Side-chain changes in an antibody Fv modelled against interleukin-1 receptor-associated kinase 4

Target, interleukin-1 receptor-associated kinase 4: GSSGSSGMNKPLTPSTYIRNLNVGILRKLSDFIDPQEGWKKLAVAIKKPSGDDRYNQFHIRRFEALLQTGKSPTCELLFDWGTTNCTVGDLVDLLVQIELFAPATLLLPDAVPQTVKSLPPSGPSSG

Starting Fv, numbered sequentially along each chain: VH: QVQLQESGPGLVKPSQTLSLTCTVSAYSITTQGYWNWIRQHPGKGLEWIGYISPTGSTNYNPSLKSRVTISRDTSKNQFSLKLSSVTAADTAVYYCARLRRFGHAASWGQGTTLTVSS VL: DIQMTQSPSSLSASVGDRVTITCRASQNVGSLLAWYQQKPGKVPKPLIYSASYLQSGVPSRFSGSGSGTDFTLTISSLQPEDVATYFCHQLYSYPNTFGAGTKLELK

The predicted pose of the binder on its target:
């Protein structure tokens, strides 16, 4: 038999450029990151090489306005950030940092220890 | 493109505190990546000492934890290692390194030799 | 701590030979394993990350394979400049640990 579909179906690596992600992956990321202001946590976490924030409050307000039009702030954020040649590895680092483990694992299966996905019953501490 | 350079005294007397500094250029230490200290003993392999994260969190090798402090000065874009109560067993080449979660785009300094001798 | 066992500790090979170096982890590390090349007096140079992906600028004759506990570094056709010591490094859990190294020499 023939190999599966050619083109953009290759496994993702930490060095894959975000600008090269296909629309299917972007839609899945949006499903994980748009809810509960995940896109905002991500935008705030993105830094320039200088250490300065890449996105200020005016940028964040513009991304937020997309929700009213039914568009995905995550998709627009990733399109813009992707212009810096950032990679899947860069995104996964930030997703783990902001504790969005599901999209991190979607991109790179080894991103998160197995125990994080199967949380034990909550104890008395508020951790 | 990120460049790391170690600096320190080269020679330290037993029981004193080793102090090393890594100066990072072209990339802020508050951005992505973990800022590590790793050493290589004569005739032995490599040993991870610990790291400081972009947010300032630290993690140390349990075998060294009681003697190790890693800190940073973000205004100088530097991170530092202090290792107390050194003995001859601490003689090694010390490397600073930027490591990523998956090992991609790893960058190491040139290393600096530290000798513990009376 | 996860112990990384490399074999062989040393080997000699001729230019053009296929060289295989192995690394075994005492516990499952997924694919979170890197390979480094170190020449005498030099810093370790990253070669392979995540078990099988080449770092930028590394010649295609280098390849890595494996997952879980058993990993292999392969040089498909040995070149004189490949004489070095090779280390594996697990990034799955802290402390991140290294293999003891495999010294590769030219016959």
């Amino acid at each position: 038999g023939s190999s599966g579909s050619s083109g953009m179906n290759k496994p993702l690596t930490p060095s894959t450029y975000i600008r090269n992600l296909n629309v299917g992956i972007l839609r899945k990321l949006s499903d994980f990151i748009d809810p509960q202001e995940g896109w905002k946590k991500l935008a705030v976490a993105i830094k320039k090489p200088s250490g300065d924030d890449r996105y200020n409050q005016f940028h964040i307000r513009r991304f937020e306005a997309l929700l009213q039009t039914g568009k995905s702030p995550t998709c627009e954020l990733l399109f813009d950030w992707g212009t810096t040649n950032c990679t899947v590895g860069d995104l996964v680092d930030l997703l783990v940092q902001i504790e969005l483990f599901a999209p991190a694992t979607l991109l790179l299966p080894d991103a998160v220890p197995q125990t994080v996905k199967s949380l034990p019953p909550s104890g008395p501490s508020s951790g | 493109q990120v460049q790391l350079q170690e600096s320190g005294p080269g020679l330290v007397k037993p029981s004193q505190t080793l102090s090393l500094t890594c100066t990072v250029s072209a990339y802020s230490i508050t951005t992505q990546g973990y800022w590590n200290w790793i050493r290589q003993h004569p005739g032995k392999g490599l040993e991870w000492i610990g790291y400081i994260s972009p947010t300032g969190s630290t993690n140390y090798n349990p075998s060294l934890k009681s003697r190790v402090t890693i800190s940073r000065d973000t205004s100088k874009n530097q991170f530092s290692l202090k290792l107390s109560s050194v003995t001859a067993a601490d003689t090694a080449v010390y490397y600073c390194a930027r490591l990523r979660r998956f090992g991609h785009a790893a960058s190491w300094g040139q290393g600096t030799t530290l000798t513990v001798s009376s | 701590d996860i112990q990384m066992t490399q074999s062989p500790s040393s080997l000699s090979a001729s230019v053009g030979d296929r060289v295989t170096i192995t690394c075994r982890a005492s516990q499952n590390v997924g694919s979170l394993l890197a390979w480094y090349q170190q020449k005498p007096g030099k810093v370790p140079k990253p070669l392979i990350y995540s078990a099988s992906y080449l770092q930028s600028g590394v010649p295609s004759r280098f390849s890595g394979s494996g997952s879980g506990t058993d990993f292999t570094l392969t040089i498909s056709s040995l070149q004189p400049e490949d004489v070095a010591t090779y280390f594996c490094h697990q990034l799955y859990s802290y402390p991140n640990t290294f293999g003891a190294g495999t010294k590769l020499e030219l016959k």

All structures and effects on binding were computed predictions, not measurements.

The first variant combined VH S28P and VH F102M. VH S28 had formed a backbone hydrogen bond with target P49, and VH F102 had packed against target P14, V92, L108, D110 and A111. With these changes, the binder likely ranked below the starting design. No reliable pose emerged. Proline lacks an amide hydrogen and may have disrupted the backbone pairing, although the changes were not separated.

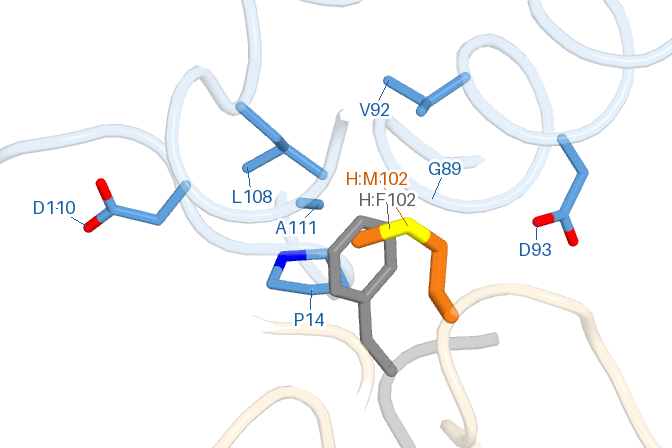
VH F102M beside target P14, V92, L108 and D110, with the old side chain gray, the new one orange and target residues blue. Here and below, any dashes link polar atoms that lie close in one sampled model; the text follows the consensus of the predictions, so the two can differ.

VH R101E was paired with VL Y49S. The arginine had rested on target V96, while the framework tyrosine had packed on target P14 and hydrogen-bonded to S15. In silico, the pair lowered affinity sharply, and the binding mode was uncertain. Repulsion between glutamate and target D93, or loss of the aromatic ring, could have been responsible.

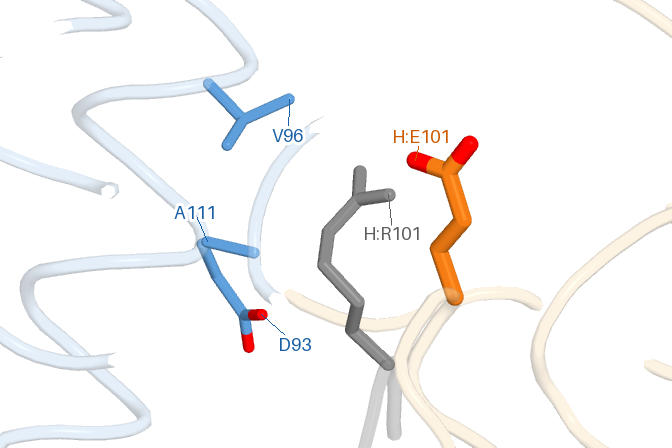
VH R101E laid onto the earlier pose, with target D93, V96 and A111.

VH H104D and VL S31T replaced a histidine lying against target P14 and a serine hydrogen-bonded to target D110. A probable impairment resulted. The Fv could not be placed confidently, perhaps because a carboxylate suited this acidic surface poorly or because the branched threonine crowded D110.

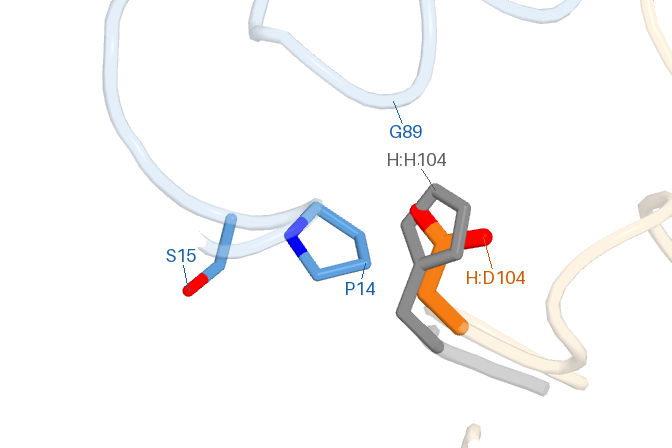
VH H104D with target P14, S15 and G89.

VH R100Y changed the CDR-H3 arginine that formed salt bridges with target D90 and D93. This variant likely ranked below the starting design and had no dependable pose. A neutral tyrosine presumably could not replace a positive charge between those carboxylates.

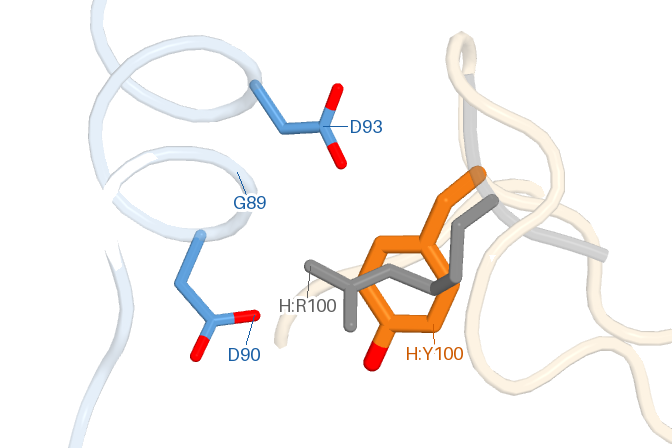
VH R100Y with target G89, D90 and D93.

VH F102A removed the ring that had contacted target P14, V92, L108, D110 and A111. In silico, affinity rose greatly, and this variant became the current lead. Alanine touched only P14, but VH R100 now packed on target D93 and the VH R101 backbone hydrogen-bonded to it. The VH Q32 hydrogen bond moved from the backbone of target D90 to its side chain. The ring had probably held CDR-H3 away from this helix despite its extensive contacts.

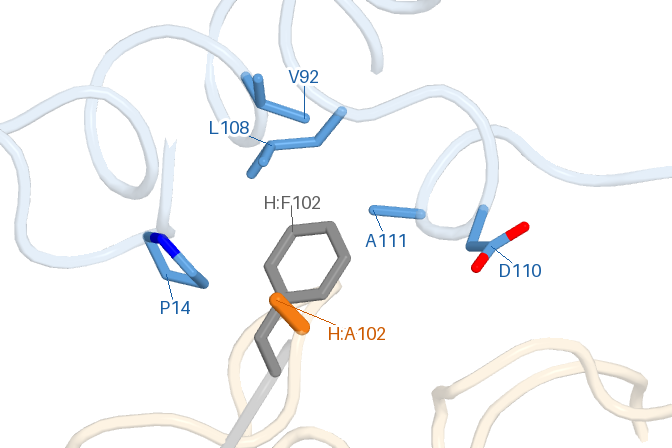
VH F102A with target P14, V92, L108, D110 and A111.

VL S31K replaced the CDR-L1 serine whose backbone and side chain both hydrogen-bonded to target D110. The predicted result was a large impairment. Lysine only grazed D110 and formed no salt bridge, suggesting that close fit mattered more here than opposite charge.

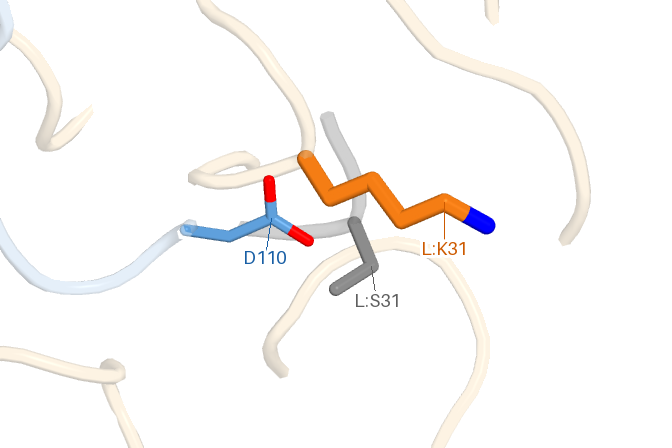
VL S31K with target D110.

VH H104D was next combined with VH A106N. The histidine had packed on target P14 and G89, while the alanine had no consistent contact. The binder likely ranked far below the current lead, and its pose was unresolved. Both variants carrying VH H104D had fared poorly, consistent with repulsion near target D90, though neither isolated that change.

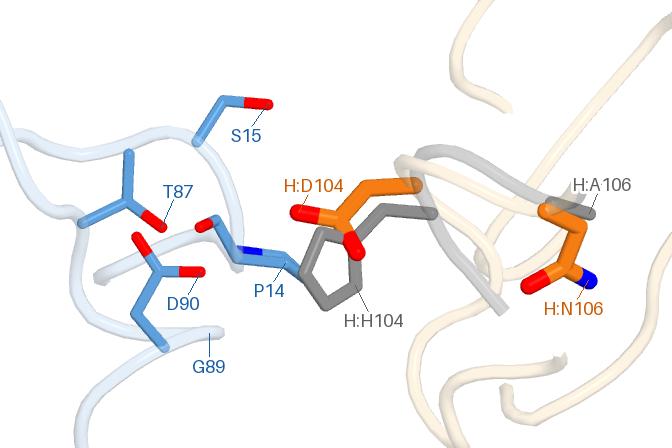
VH H104D and VH A106N laid onto the earlier pose, with target P14, S15, T87, G89 and D90.

VH Q32M changed a CDR-H1 glutamine that hydrogen-bonded to target D90 and packed on D90, D93 and L94. Computed affinity was essentially unaltered, and the current lead was retained. Methionine lost the hydrogen bond but still lay against D90 and L94, so nonpolar packing may have compensated.

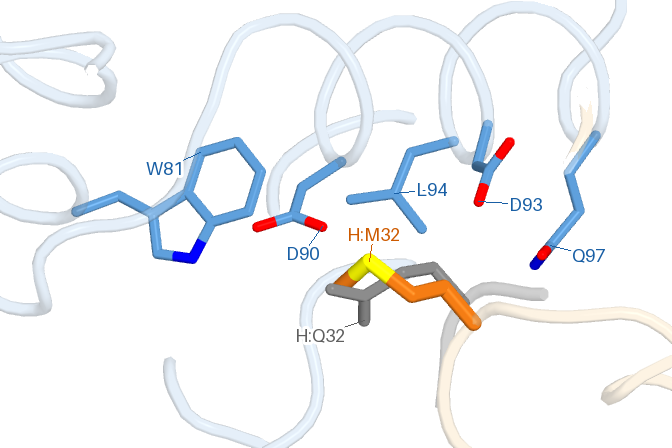
VH Q32M with target W81, D90, D93, L94 and Q97.

VH S28G was paired with VL Y53L. The serine had a backbone hydrogen bond to target P49 and touched S50, while the tyrosine packed on target T13. This was a probable improvement, and both changes were carried forward. Glycine kept the P49 bond, leucine kept the T13 contact, and VH T30 gained a hydrogen bond to the backbone of target G51. Glycine may have let CDR-H1 settle against this loop, but its share of the gain was unknown.

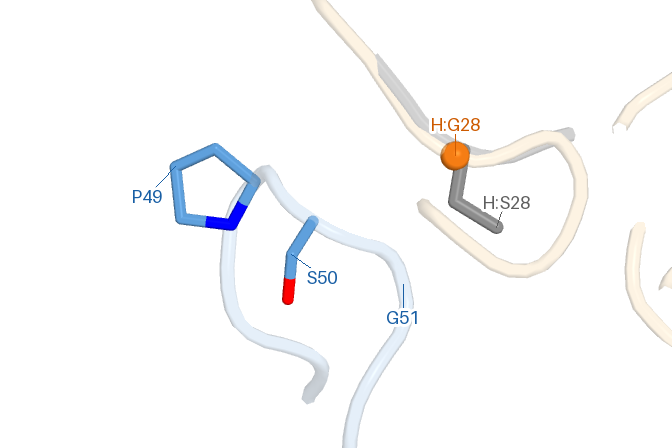
VH S28G with target P49, S50 and G51.

VH P54L and VH A102V enlarged residues that touched target Q97 and P14, respectively. With both, the binder likely ranked far below the current lead. Leucine still met Q97, and valine added contacts with target G89, V92, L108 and A111 and a backbone hydrogen bond to D93. However, VH Q32 and VH R101 lost packing on D93, and the latter also left V96. Renewed bulk at VH 102 may have displaced its neighbours, or removing proline may have loosened CDR-H2.

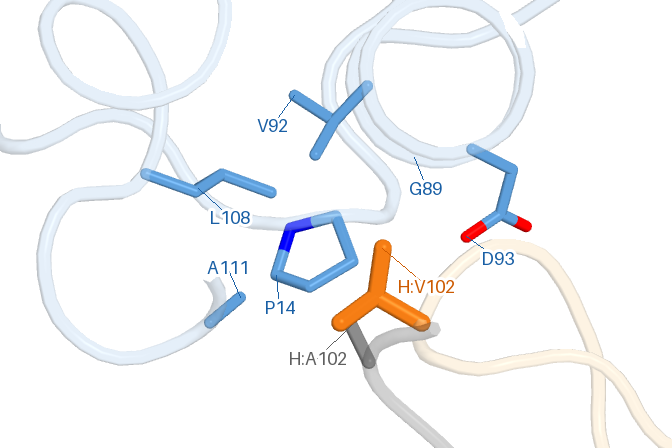
VH A102V with target P14, G89, V92, D93, L108 and A111.

VH T30S and VH A102S came next. The threonine had packed on target K47 and hydrogen-bonded to the G51 backbone, and the alanine had touched target P14. In silico, the pair lowered affinity. VH S30 made only marginal contact, VH S102 stayed on P14, and VH R101 lost target V96. A weaker hold on the loop or a hydroxyl in nonpolar surroundings could explain the decline.

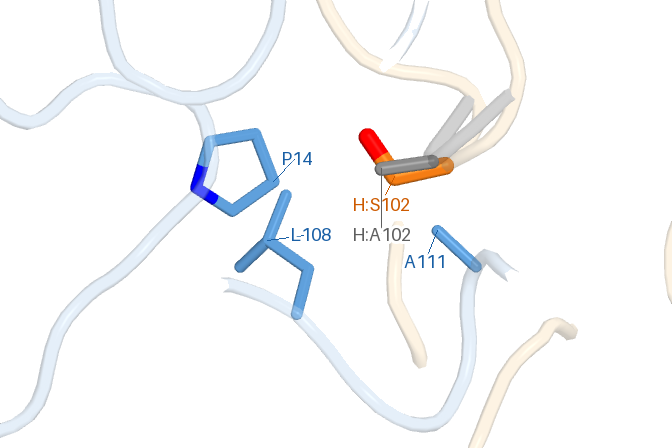
VH A102S with target P14, L108 and A111.

VH R101T was combined with VH A105K. The arginine had spanned target D93, V96, A111 and P113, hydrogen-bonding through its backbone to D93 and also to the A111 backbone; the alanine had no steady contact. A probable improvement resulted, and this variant became the current lead. Threonine packed on target V92, D93 and P113, kept the backbone bond to D93 and added one from its hydroxyl. VH H104 gained hydrogen bonds to target D93 and the G89 backbone, while VH A102 left P14 and VL S31 now bonded to target D110 only backbone to backbone. The compact threonine plausibly tightened the fit around D93. Lysine made no steady contact, but a contribution from its charge could not be excluded.

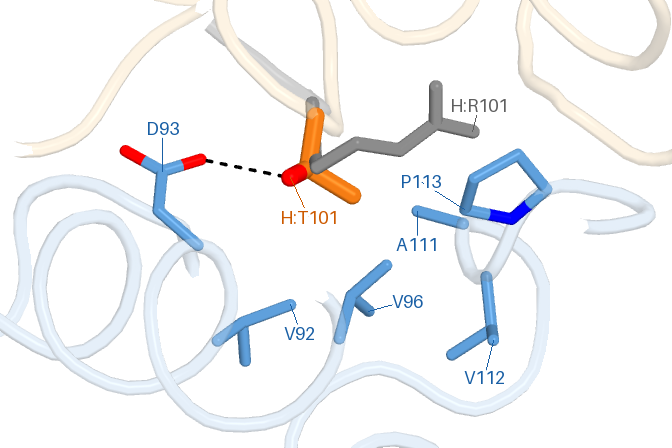
VH R101T with target V92, D93, V96, A111, V112 and P113.

VH Y27T and VL S31P changed a tyrosine packed on target P49 and the serine paired with the target D110 backbone. The binder likely ranked far below the current lead. Threonine traded packing for a hydrogen bond to the P49 backbone. Proline touched D110 without bonding, as expected for a residue with no amide hydrogen, and VL L32 and VL Y92 lost target V112 and P113, respectively. VH T101 also lost packing on target D93. Either change could have unseated the Fv.

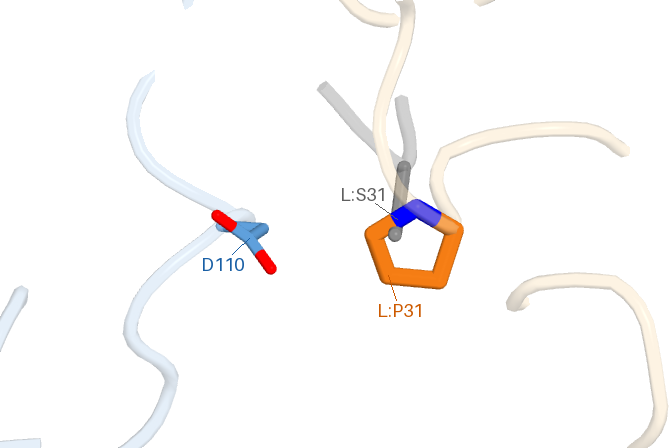
VL S31P with target D110.

VH G28R was paired with VH N59S. The glycine had a backbone hydrogen bond with target P49, and the asparagine had no lasting contact. In silico, affinity fell steeply. Arginine lay on target S50 and G51 without the P49 bond, VH Y27 and VH T31 lost P49, and VH T30 lost its bond to G51. Since VH S59 also made no steady contact, displacement of CDR-H1 by the long arginine seemed the likelier cause.

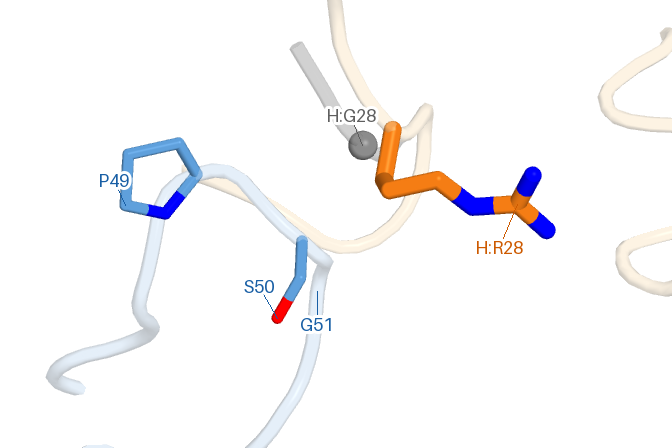
VH G28R with target P49, S50 and G51.

VH T101W replaced the threonine that hydrogen-bonded to target D93 and packed on V92, D93 and P113. A large impairment was predicted. Tryptophan packed on V92 and V96 and kept the backbone bond to D93, but the hydroxyl bond and the VH H104 bonds to target G89 and D93 were lost. The indole was probably too bulky to preserve that arrangement.

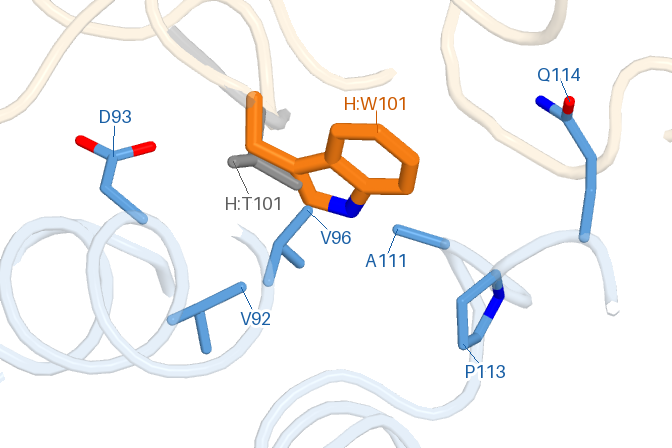
VH T101W with target V92, D93, V96, A111, P113 and Q114.

VH T101N put an amide in place of the same threonine beside target V92, D93 and P113. This variant likely ranked far below the current lead. Asparagine kept the backbone bond to D93, but its side chain turned to the backbone of target A111, and both VH H104 bonds were again lost. Modest size and polarity were apparently insufficient without the hydroxyl and methyl of threonine.

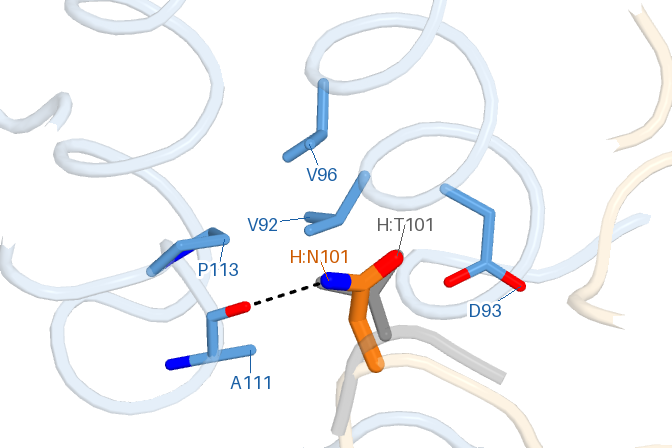
VH T101N with target V92, D93, V96, A111 and P113.

The best design carried VH S28G, VH R101T, VH F102A, VH A105K and VL Y53L. It had a confidently modelled interface and was predicted to bind far better than the starting Fv.

Final Fv: VH: QVQLQESGPGLVKPSQTLSLTCTVSAYGITTQGYWNWIRQHPGKGLEWIGYISPTGSTNYNPSLKSRVTISRDTSKNQFSLKLSSVTAADTAVYYCARLRTAGHKASWGQGTTLTVSS VL: DIQMTQSPSSLSASVGDRVTITCRASQNVGSLLAWYQQKPGKVPKPLIYSASLLQSGVPSRFSGSGSGTDFTLTISSLQPEDVATYFCHQLYSYPNTFGAGTKLELK

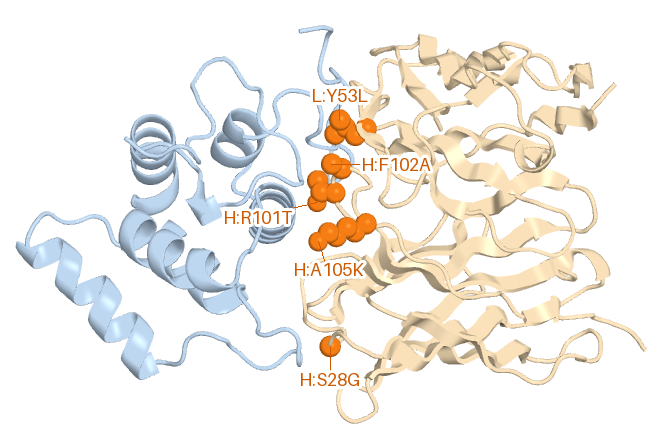
The final complex, with the target pale blue, the binder pale orange and side chains differing from the start as orange spheres.

Overall, the predictions favored a close fit of CDR-H3 to the helix bearing target D90 and D93, with arginine at VH 100 for salt bridges, threonine at VH 101 and histidine at VH 104 for hydrogen bonds, and a small alanine at VH 102. Glutamine and methionine served about equally at VH 32. Against the target P49 to G51 loop, the preferred design used tyrosine at VH 27, glycine at VH 28 and threonine at VH 30, though these were tested only in paired changes. Serine at VL 31 suited target D110, while VL L32 and VL Y92 covered target A111 to Q114, and VL Y49 and VL L53 covered P14 and T13. The predictions argued against bulky rings at VH 101 or 102, asparagine at VH 101 and lysine at VL 31. Less directly, they disfavored acidic residues in CDR-H3, a long side chain at VH 28, and proline at positions that bond to the target through the backbone.